The target is a 2OG-Fe(II) oxygenase from an unclassified Mesorhizobium.

Target sequence: MARQKAALERHFGRLLGQVEEPQFLHYREGDFFVPHQDGNTPLIHDESRFRKISAVIFLNRQSDNPSPESYAGGSLVLHGPYSGPDLRVAMPALPGSLVAFRSETTHEVTPVTRNERFTIVSWYRGT

Starting binder sequence: MSEIEKTRELAKESGFKNDQVAVEAAGLSDKRLKKIIKRILKKLRKTPAPEPDPSRGGHRGARMVYMNLDEDQ

Computed backbone of the complex, before any changes:
Amino acid sequence: MARQKAALERHFGRLLGQVEEPQFLHYREGDFFVPHQDGNTPLIHDESRFRKISAVIFLNRQSDNPSPESYAGGSLVLHGPYSGPDLRVAMPALPGSLVAFRSETTHEVTPVTRNERFTIVSWYRGT
Amino acid sequence: MSEIEKTRELAKESGFKNDQVAVEAAGLSDKRLKKIIKRILKKLRKTPAPEPDPSRGGHRGARMVYMNLDEDQ
Repeated sequence: MARQKAALERHFGRLLGQVEEPQFLHYREGDFFVPHQDGNTPLIHDESRFRKISAVIFLNRQSDNPSPESYAGGSLVLHGPYSGPDLRVAMPALPGSLVAFRSETTHEVTPVTRNERFTIVSWYRGT
Repeated sequence: MSEIEKTRELAKESGFKNDQVAVEAAGLSDKRLKKIIKRILKKLRKTPAPEPDPSRGGHRGARMVYMNLDEDQ
């Protein structure tokens, strides 16, 4: 997480502050997360409101081709962009890749339909 | 050869501005990724899974652990 901070600051055009302690997540077959925002919106009133950037690291591969280490479903879906052709975009889950987005972005994890999904999630706060 | 570059292209083609979504390499080898997965499963076997992030509403069944990711040492 710390090594990626500078790259994310360059990409998002802002300084980033404290990174939260990473959560290591395990989705079993059938697990999901409904559409939500992580922070930085008037609708959120707890400590999460200070989150500016959400980051997800994928630990195993999402693939429709069965293999012992891949899973199906369990897509990270970002809602928006509202100025483009698609209203929802499923981000590919590549092992060792990091997907980051502004924390007010509505997103979901679709139900895992085969095997299990493993990720690391953390949040960067403002300075 | 980069699948990461393809993911960046997907975000651009979908209409996300450059400052809305980033895709990066996490700097973790395949061997390290598998080791982390094994550690997650080991921790889950030892204790009941903690509750998911409760601040965000409907979240079914994801199990969460904390651990020290010691890649900077």

Every structure and binding outcome here is a prediction from computer models, not a measurement.

The binder's loop residue Ser55 only grazes the target's Asp46 and Ser48. What is the predicted effect of Ser55Val on binding? Neutral. Valine finds no lasting contact, and serine probably had little to lose. The starting binder remains the parent, the best design so far, on which each new one is built.

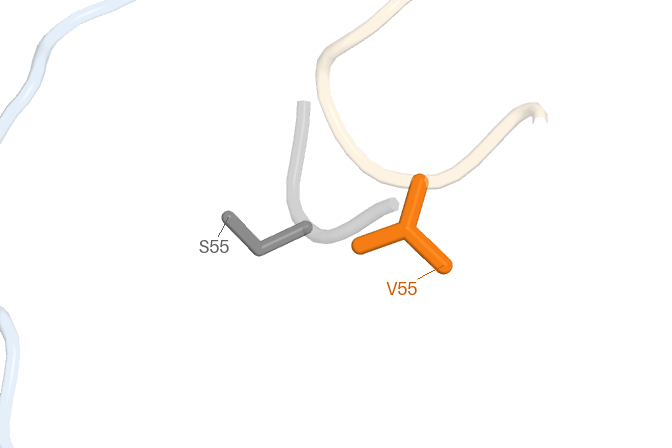
Ser55Val, with the old side chain overlaid in gray and the new one in orange; target residues, blue in these close-ups, are too distant to appear here. Here and below, any dashes link polar atoms that lie close in one sampled model; some don't hold up in repeat predictions, and the text doesn't count them.

Glu3, in the binder's first helix, forms a salt bridge with the target's Arg61 and touches Leu94, while the binder's loop residue Ala62 meets target Tyr27. With Glu3Asp/Ala62Leu, is predicted binding tightened or loosened? Seemingly neither, so the parent stays. The shorter aspartate keeps Leu94 but loses the salt bridge, and leucine adds target Phe33. The changes may offset each other, or both may matter little.

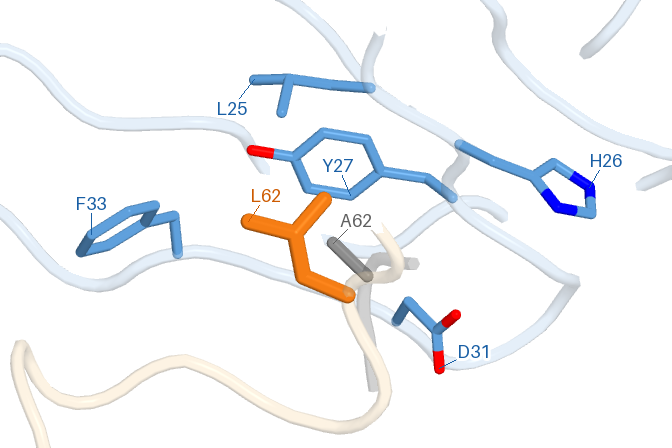
Ala62Leu beside target Tyr27 and Phe33.

The binder's Asn18, in a loop, and Val21, in the first strand, both make backbone hydrogen bonds to target His11, and Val21 also rests on Leu78. If Asn18Lys/Val21Pro is introduced, is binding predicted to drop? No, it is predicted to stay level, and the pair is left behind. Both His11 bonds go, but the binder's Gln20 forms one instead and proline adds target Met91, which may compensate.

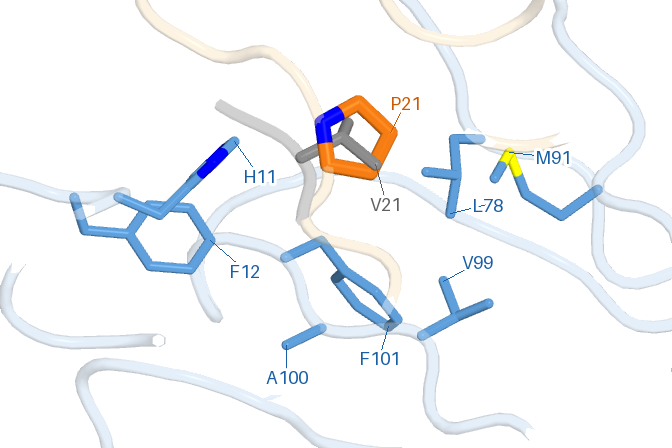
Val21Pro near target His11, Leu78 and Met91.

The binder's loop residue Phe16 lies against target Leu78, Gly80 and Val89. Would you expect Phe16Asn to destabilise the complex? No, predicted stability is about the same, and the parent is kept. Asparagine touches target His11 instead, and the binder's Leu10 and Ser14 lose their contacts too. New contacts form elsewhere, but they do not clearly explain why so much can be given up.

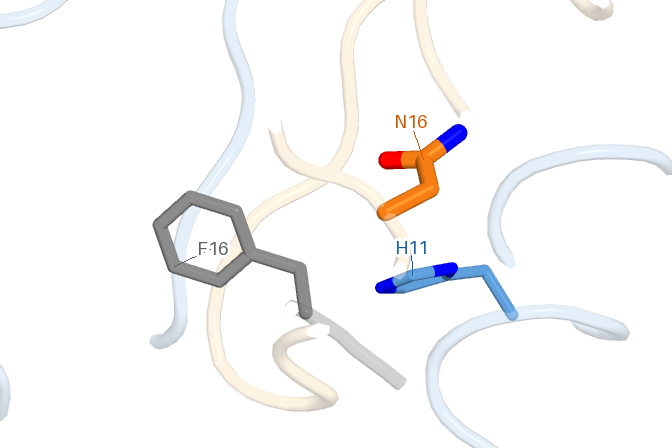
Phe16Asn near target His11, with the old binder overlaid on the new pose.

Ile40, in the binder's second helix, sits against target Phe24 and Phe118. How would you summarise the consequence of Ile40Met? Enhanced binding is predicted, and this design becomes the parent. Methionine keeps only Phe24, but the binder's Leu41 now reaches target His26, and its Met67 gains packing and a backbone hydrogen bond with target Pro22. A flexible, unbranched side chain may let its neighbours settle more closely.

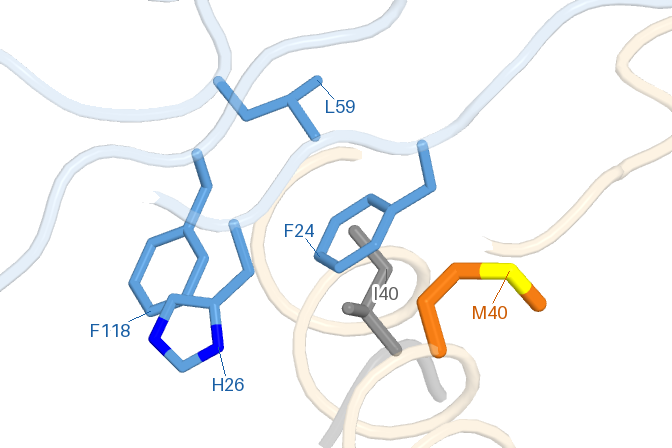
Ile40Met among target Phe24, His26, Leu59 and Phe118.

The binder's loop residue Asp19 holds target Arg102 through a salt bridge and a backbone hydrogen bond. Is the binder with Asp19Tyr predicted to be weaker or stronger? Weaker, so aspartate stays. The hydrogen bond survives, but uncharged tyrosine cannot pair with arginine's positive charge, which is the likely cost.

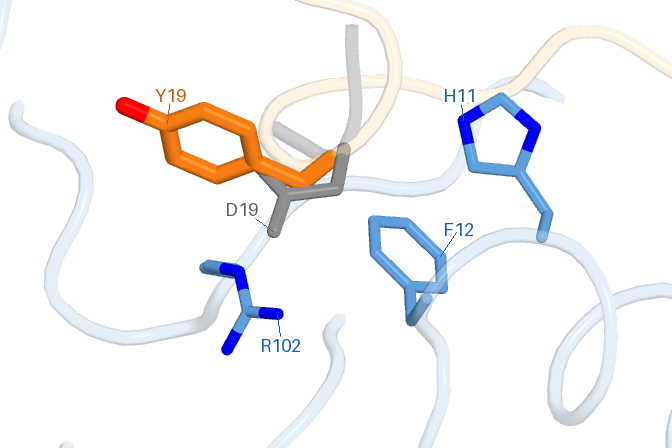
Asp19Tyr near target His11, Phe12 and Arg102.

Next door, the binder's Gln20 shares a backbone hydrogen bond with target Arg102. What, is the modelled effect of Gln20Ile? Negative, and strongly so, which leaves glutamine in place. Isoleucine keeps the bond and adds target Pro81, yet distant contacts shift, with the binder's Leu41 leaving target His26 and its Val65 leaving Phe24. A branched, hydrophobic residue may strain this loop, though the local contacts do not explain so large a drop.

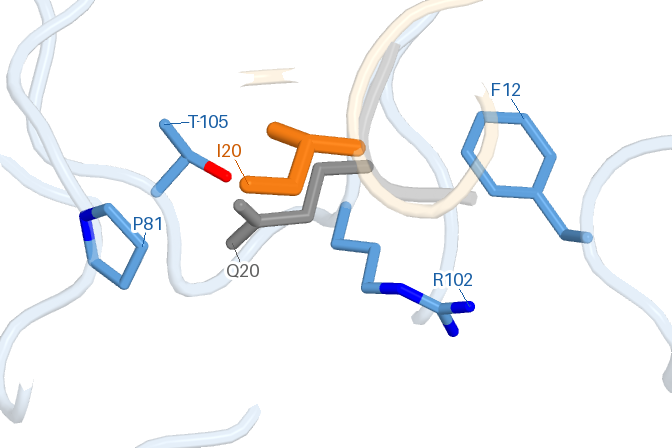
Gln20Ile near target Pro81 and Arg102.

In this parent, the binder's loop residue Arg60 touches target Asp31 and Phe32, forming a salt bridge with the first and a backbone hydrogen bond with the second. Does Arg60Glu tighten or loosen predicted binding? Neither, by the look of it, and the parent stands. Glutamate holds no stable contact, so those interactions apparently contribute little.

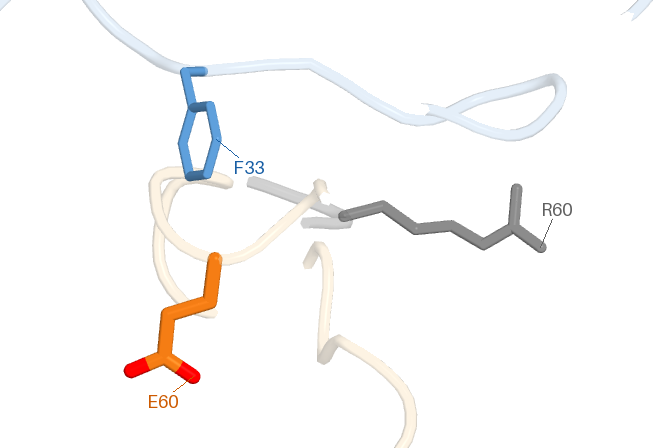
Arg60Glu near target Phe33, with the old binder overlaid on the new pose.

The binder's Asn18 bonds to target His11, while its Ala25, in the first strand, just brushes target Gln4 and Gly96. Assuming Asn18Tyr/Ala25Tyr, is binding predicted to drop? Yes, and the pair is discarded. Tyr18 retains the His11 bond and Tyr25 gains a backbone bond to Gln4, but the binder's Ile36 and Leu69 lose target Ile120 and Met1, respectively. The bulky rings may disturb the fit, though neither can be blamed alone.

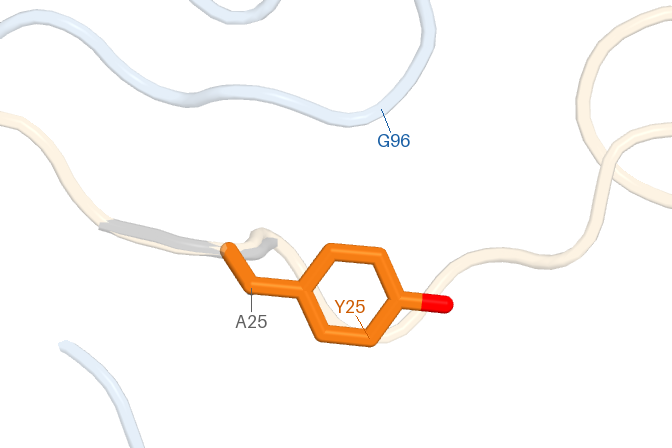
Ala25Tyr beside target Gly96.

Ile37, in the binder's second helix, nestles against target Leu59 and Phe118. Would you expect Ile37Phe to destabilise the complex? Yes, it is likely destabilised, so isoleucine stays. The ring keeps Phe118 but trades Leu59 for the polar Asn60 and Glu69, and the salt bridge from binder Lys34 to that glutamate breaks. Phenylalanine seems too large to sit where isoleucine does.

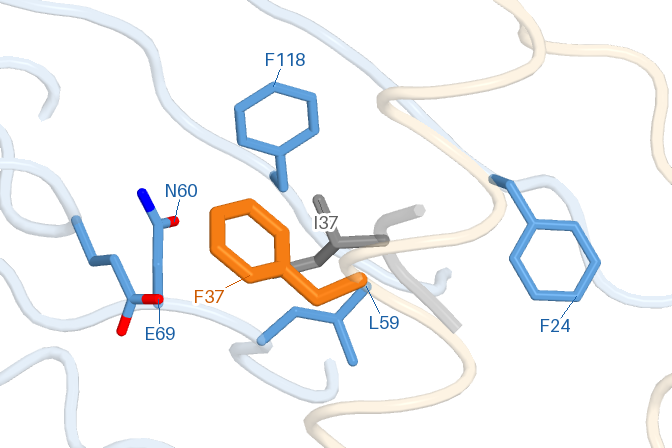
Ile37Phe among target Leu59, Asn60, Glu69 and Phe118.

The binder's Ala25 has only glancing contact with target Gln4 and Gly96, whereas its Leu33, in the second helix, lies on target Leu59, Pro95 and Gly96. What sums up Ala25Leu/Leu33Phe? Reduced predicted binding, and neither mutation is kept. Both residues retain their partners, while the binder's Ile4 loses target Ser97 and its Leu69 loses Met1. Extra bulk near Gly96 may nudge the binder away, but the two effects cannot be separated.

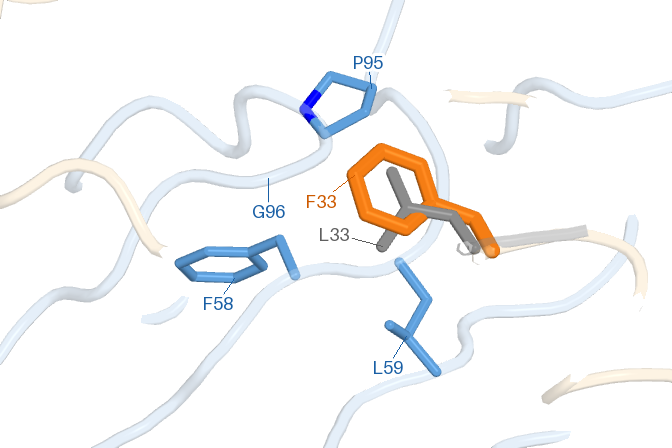
Leu33Phe beside target Leu59, Pro95 and Gly96.

The binder's Ile37 contacts target Leu59 and Phe118, and its Met64, in the second strand, contacts target Gln23 and Leu25. Weaker or stronger: the binder with Ile37Phe/Met64Asn? Weaker in the prediction, so the parent is unchanged. Asn64 keeps both partners, while Phe37 again shifts toward Asn60 and Glu69, and the binder's Leu33 loses Leu59 and Pro95. Since Ile37Phe is unfavourable alone, it could account for the result.

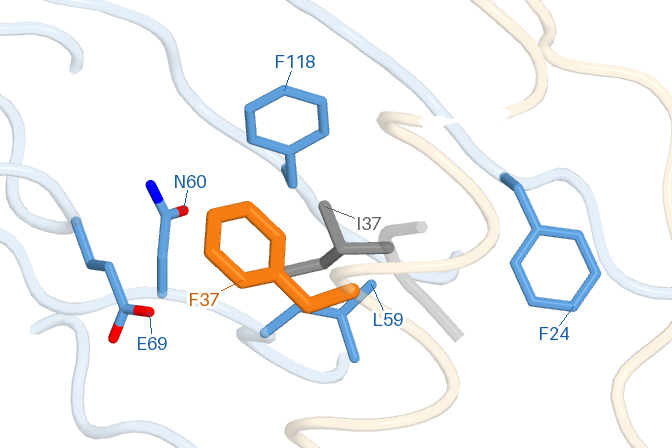
Ile37Phe, in the design with Met64Asn, near target Asn60, Glu69 and Phe118.

Consider again the binder's Asn18, bonded to target His11, and Ala25, skimming target Gln4 and Gly96. What is the predicted effect of Asn18Pro/Ala25Pro? Positive, and both prolines join Met40 in the new parent. Pro18 keeps the His11 bond and Pro25 grazes Gly96. The binder's Gly61 gains a backbone bond to target Arg28, while its Gln20 loses the one to Arg102. Proline restricts the backbone and may hold this stretch in its bound shape, though neither mutation is tested alone.

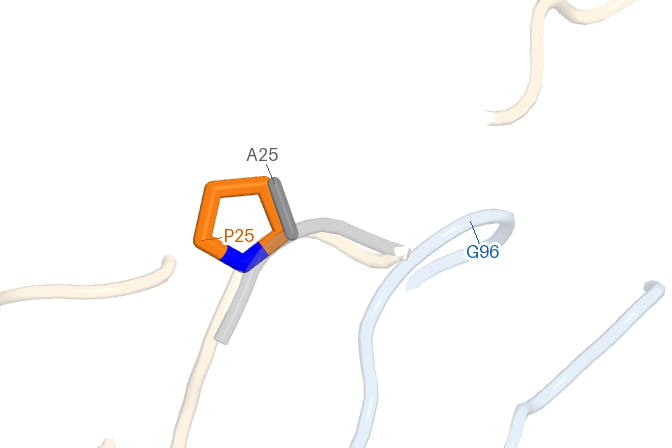
Ala25Pro beside target Gly96.

The binder's Phe16 now touches target Leu78, His79, Gly80, Leu87 and Val89. With Phe16Met, is predicted binding tightened or loosened? Loosened considerably, so phenylalanine stays. Methionine reaches only Leu78 and Val89, and the binder's Leu10 slips off Val89. Lost ring packing is a tempting explanation, but asparagine was tolerated here in the starting binder, so any need for the ring may depend on the parent.

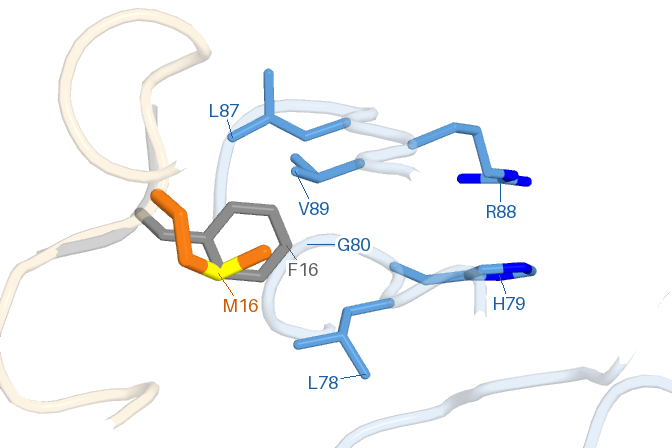
Phe16Met near target Leu78, His79, Gly80, Leu87 and Val89.

The binder's loop residue Pro54 has no persistent target contact, and its Arg60 now touches just target Phe32, with a backbone hydrogen bond. If Pro54Ala/Arg60Phe is introduced, is binding predicted to drop? No, it is predicted to hold level, and the parent remains. Ala54 stays free of the target and Phe60 preserves both interactions, so the interface hardly changes.

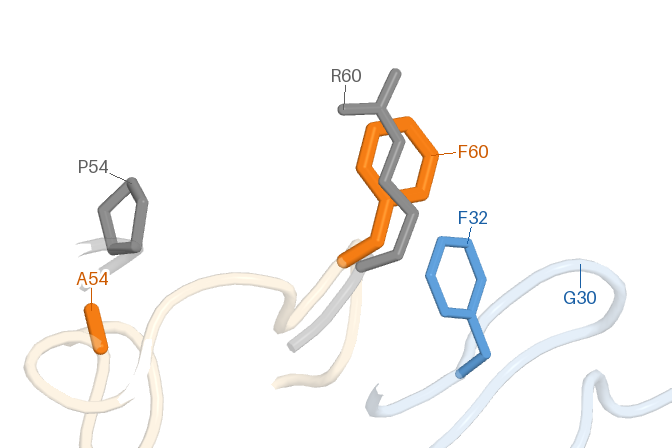
Pro54Ala/Arg60Phe, with target Gly30 and Phe32.

Would you expect Arg60Phe alone, at that same contact with target Phe32, to destabilise the complex? No, stability likely stays the same, and arginine is retained. The packing and backbone bond persist. With glutamate also tolerated earlier, this position seems to care little about its side chain.

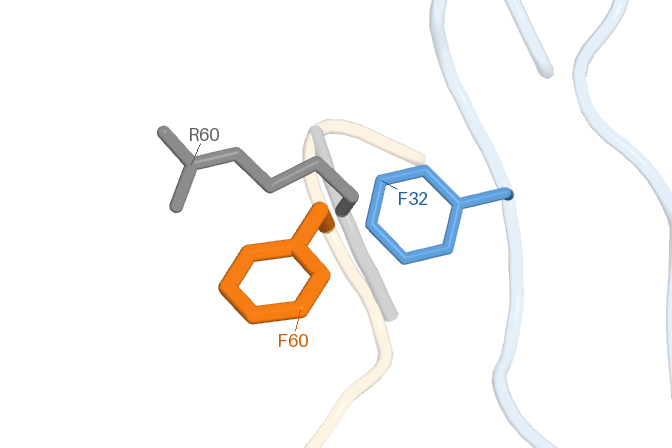
Arg60Phe beside target Phe32.

The binder's loop residue Gly58 lightly brushes target Phe32, Phe33 and Val34. How would you summarise Gly58Met? Reduced binding is predicted, so glycine stays. Methionine gains both packing and a backbone hydrogen bond with Val34, so the contacts do not explain the decline. The loop may need a backbone shape that glycine adopts more easily.

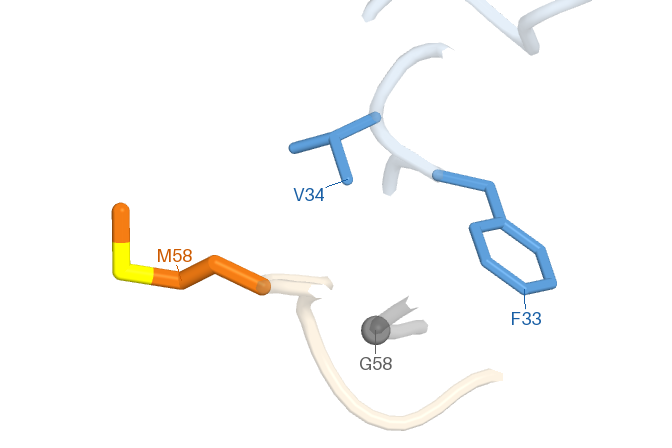
Gly58Met beside target Phe33 and Val34.

Ile4, in the binder's first helix, rests on target Ser97, and Asp70, in its tail, skims target Met1, Ala2 and Arg3. Is the binder with Ile4Tyr/Asp70Thr predicted to be weaker or stronger? Much weaker, and both mutations are dropped. Tyr4 still meets Ser97, but Thr70 has no lasting contact and the binder's Leu69 leaves Met1. Crowding by tyrosine or the loss of a negative charge near Arg3 could be responsible.

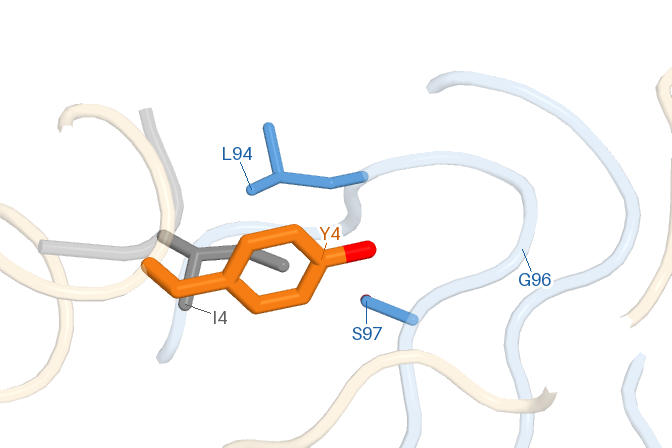
Ile4Tyr near target Leu94, Gly96 and Ser97.

The binder's Met67, just past the second strand, lies against target Pro22, Phe24 and Ile120 and shares a backbone hydrogen bond with Pro22. What is the computed effect of Met67Gln? Negative, so methionine stays. Glutamine gives up all of these for target Gln23, and the salt bridge between binder Lys34 and target Glu69 also goes. A polar amide probably suits this hydrophobic patch poorly.

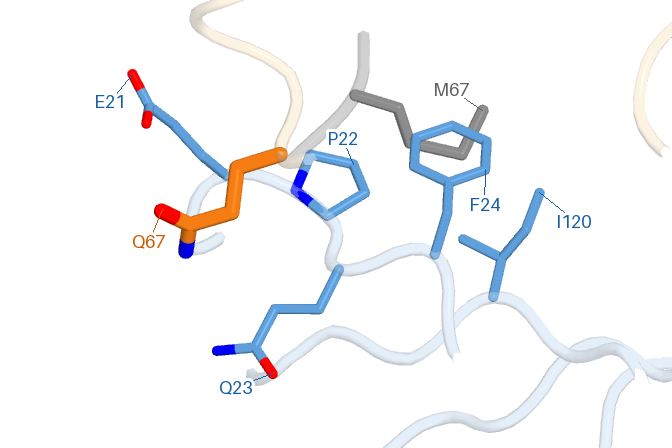
Met67Gln near target Pro22, Gln23, Phe24 and Ile120.

The best design overall carries Asn18Pro/Ala25Pro/Ile40Met. It is predicted to bind far better than the starting binder, and its modelled interface is a confident one.

Final binder sequence: MSEIEKTRELAKESGFKPDQVAVEPAGLSDKRLKKIIKRMLKKLRKTPAPEPDPSRGGHRGARMVYMNLDEDQ

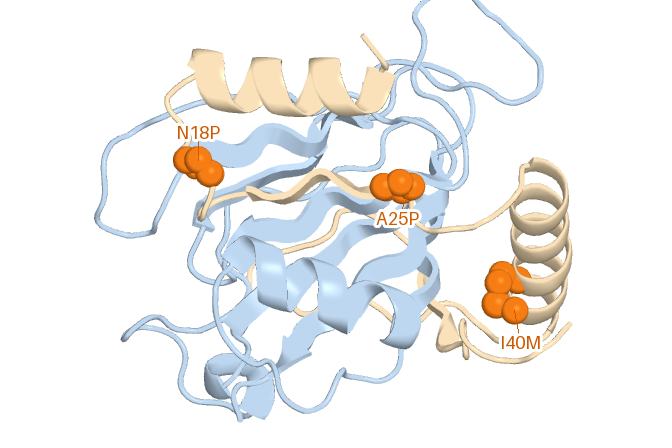
The final complex, with the target pale blue, the binder pale orange and the changed side chains as orange spheres.

What does this target want from a binder? The models rest on backbone pairing at two strands: binder Ala22 and Glu24 with target Ala100 and Leu98, and binder Arg63 and Val65 with target His26 and Phe24. For the target's hydrophobic surface around Phe24, Leu59, Phe118 and Ile120, the predictions favour nonpolar, nonaromatic binder residues, namely Ile37, Met40 and Met67. They also favour a negative charge at binder position 19 facing target Arg102, prolines together at 18 and 25, glutamine at 20, glycine at 58 and, in the final design, phenylalanine at 16.

Binder positions 54, 55 and 60 appear tolerant. The predictions discourage a ring at 37, isoleucine at 20 and glutamine at 67, along with the paired mutations that put tyrosine or leucine at 25 or combine Tyr4 with Thr70. An added contact is not enough by itself, since several designs gain one and are still predicted to bind less well.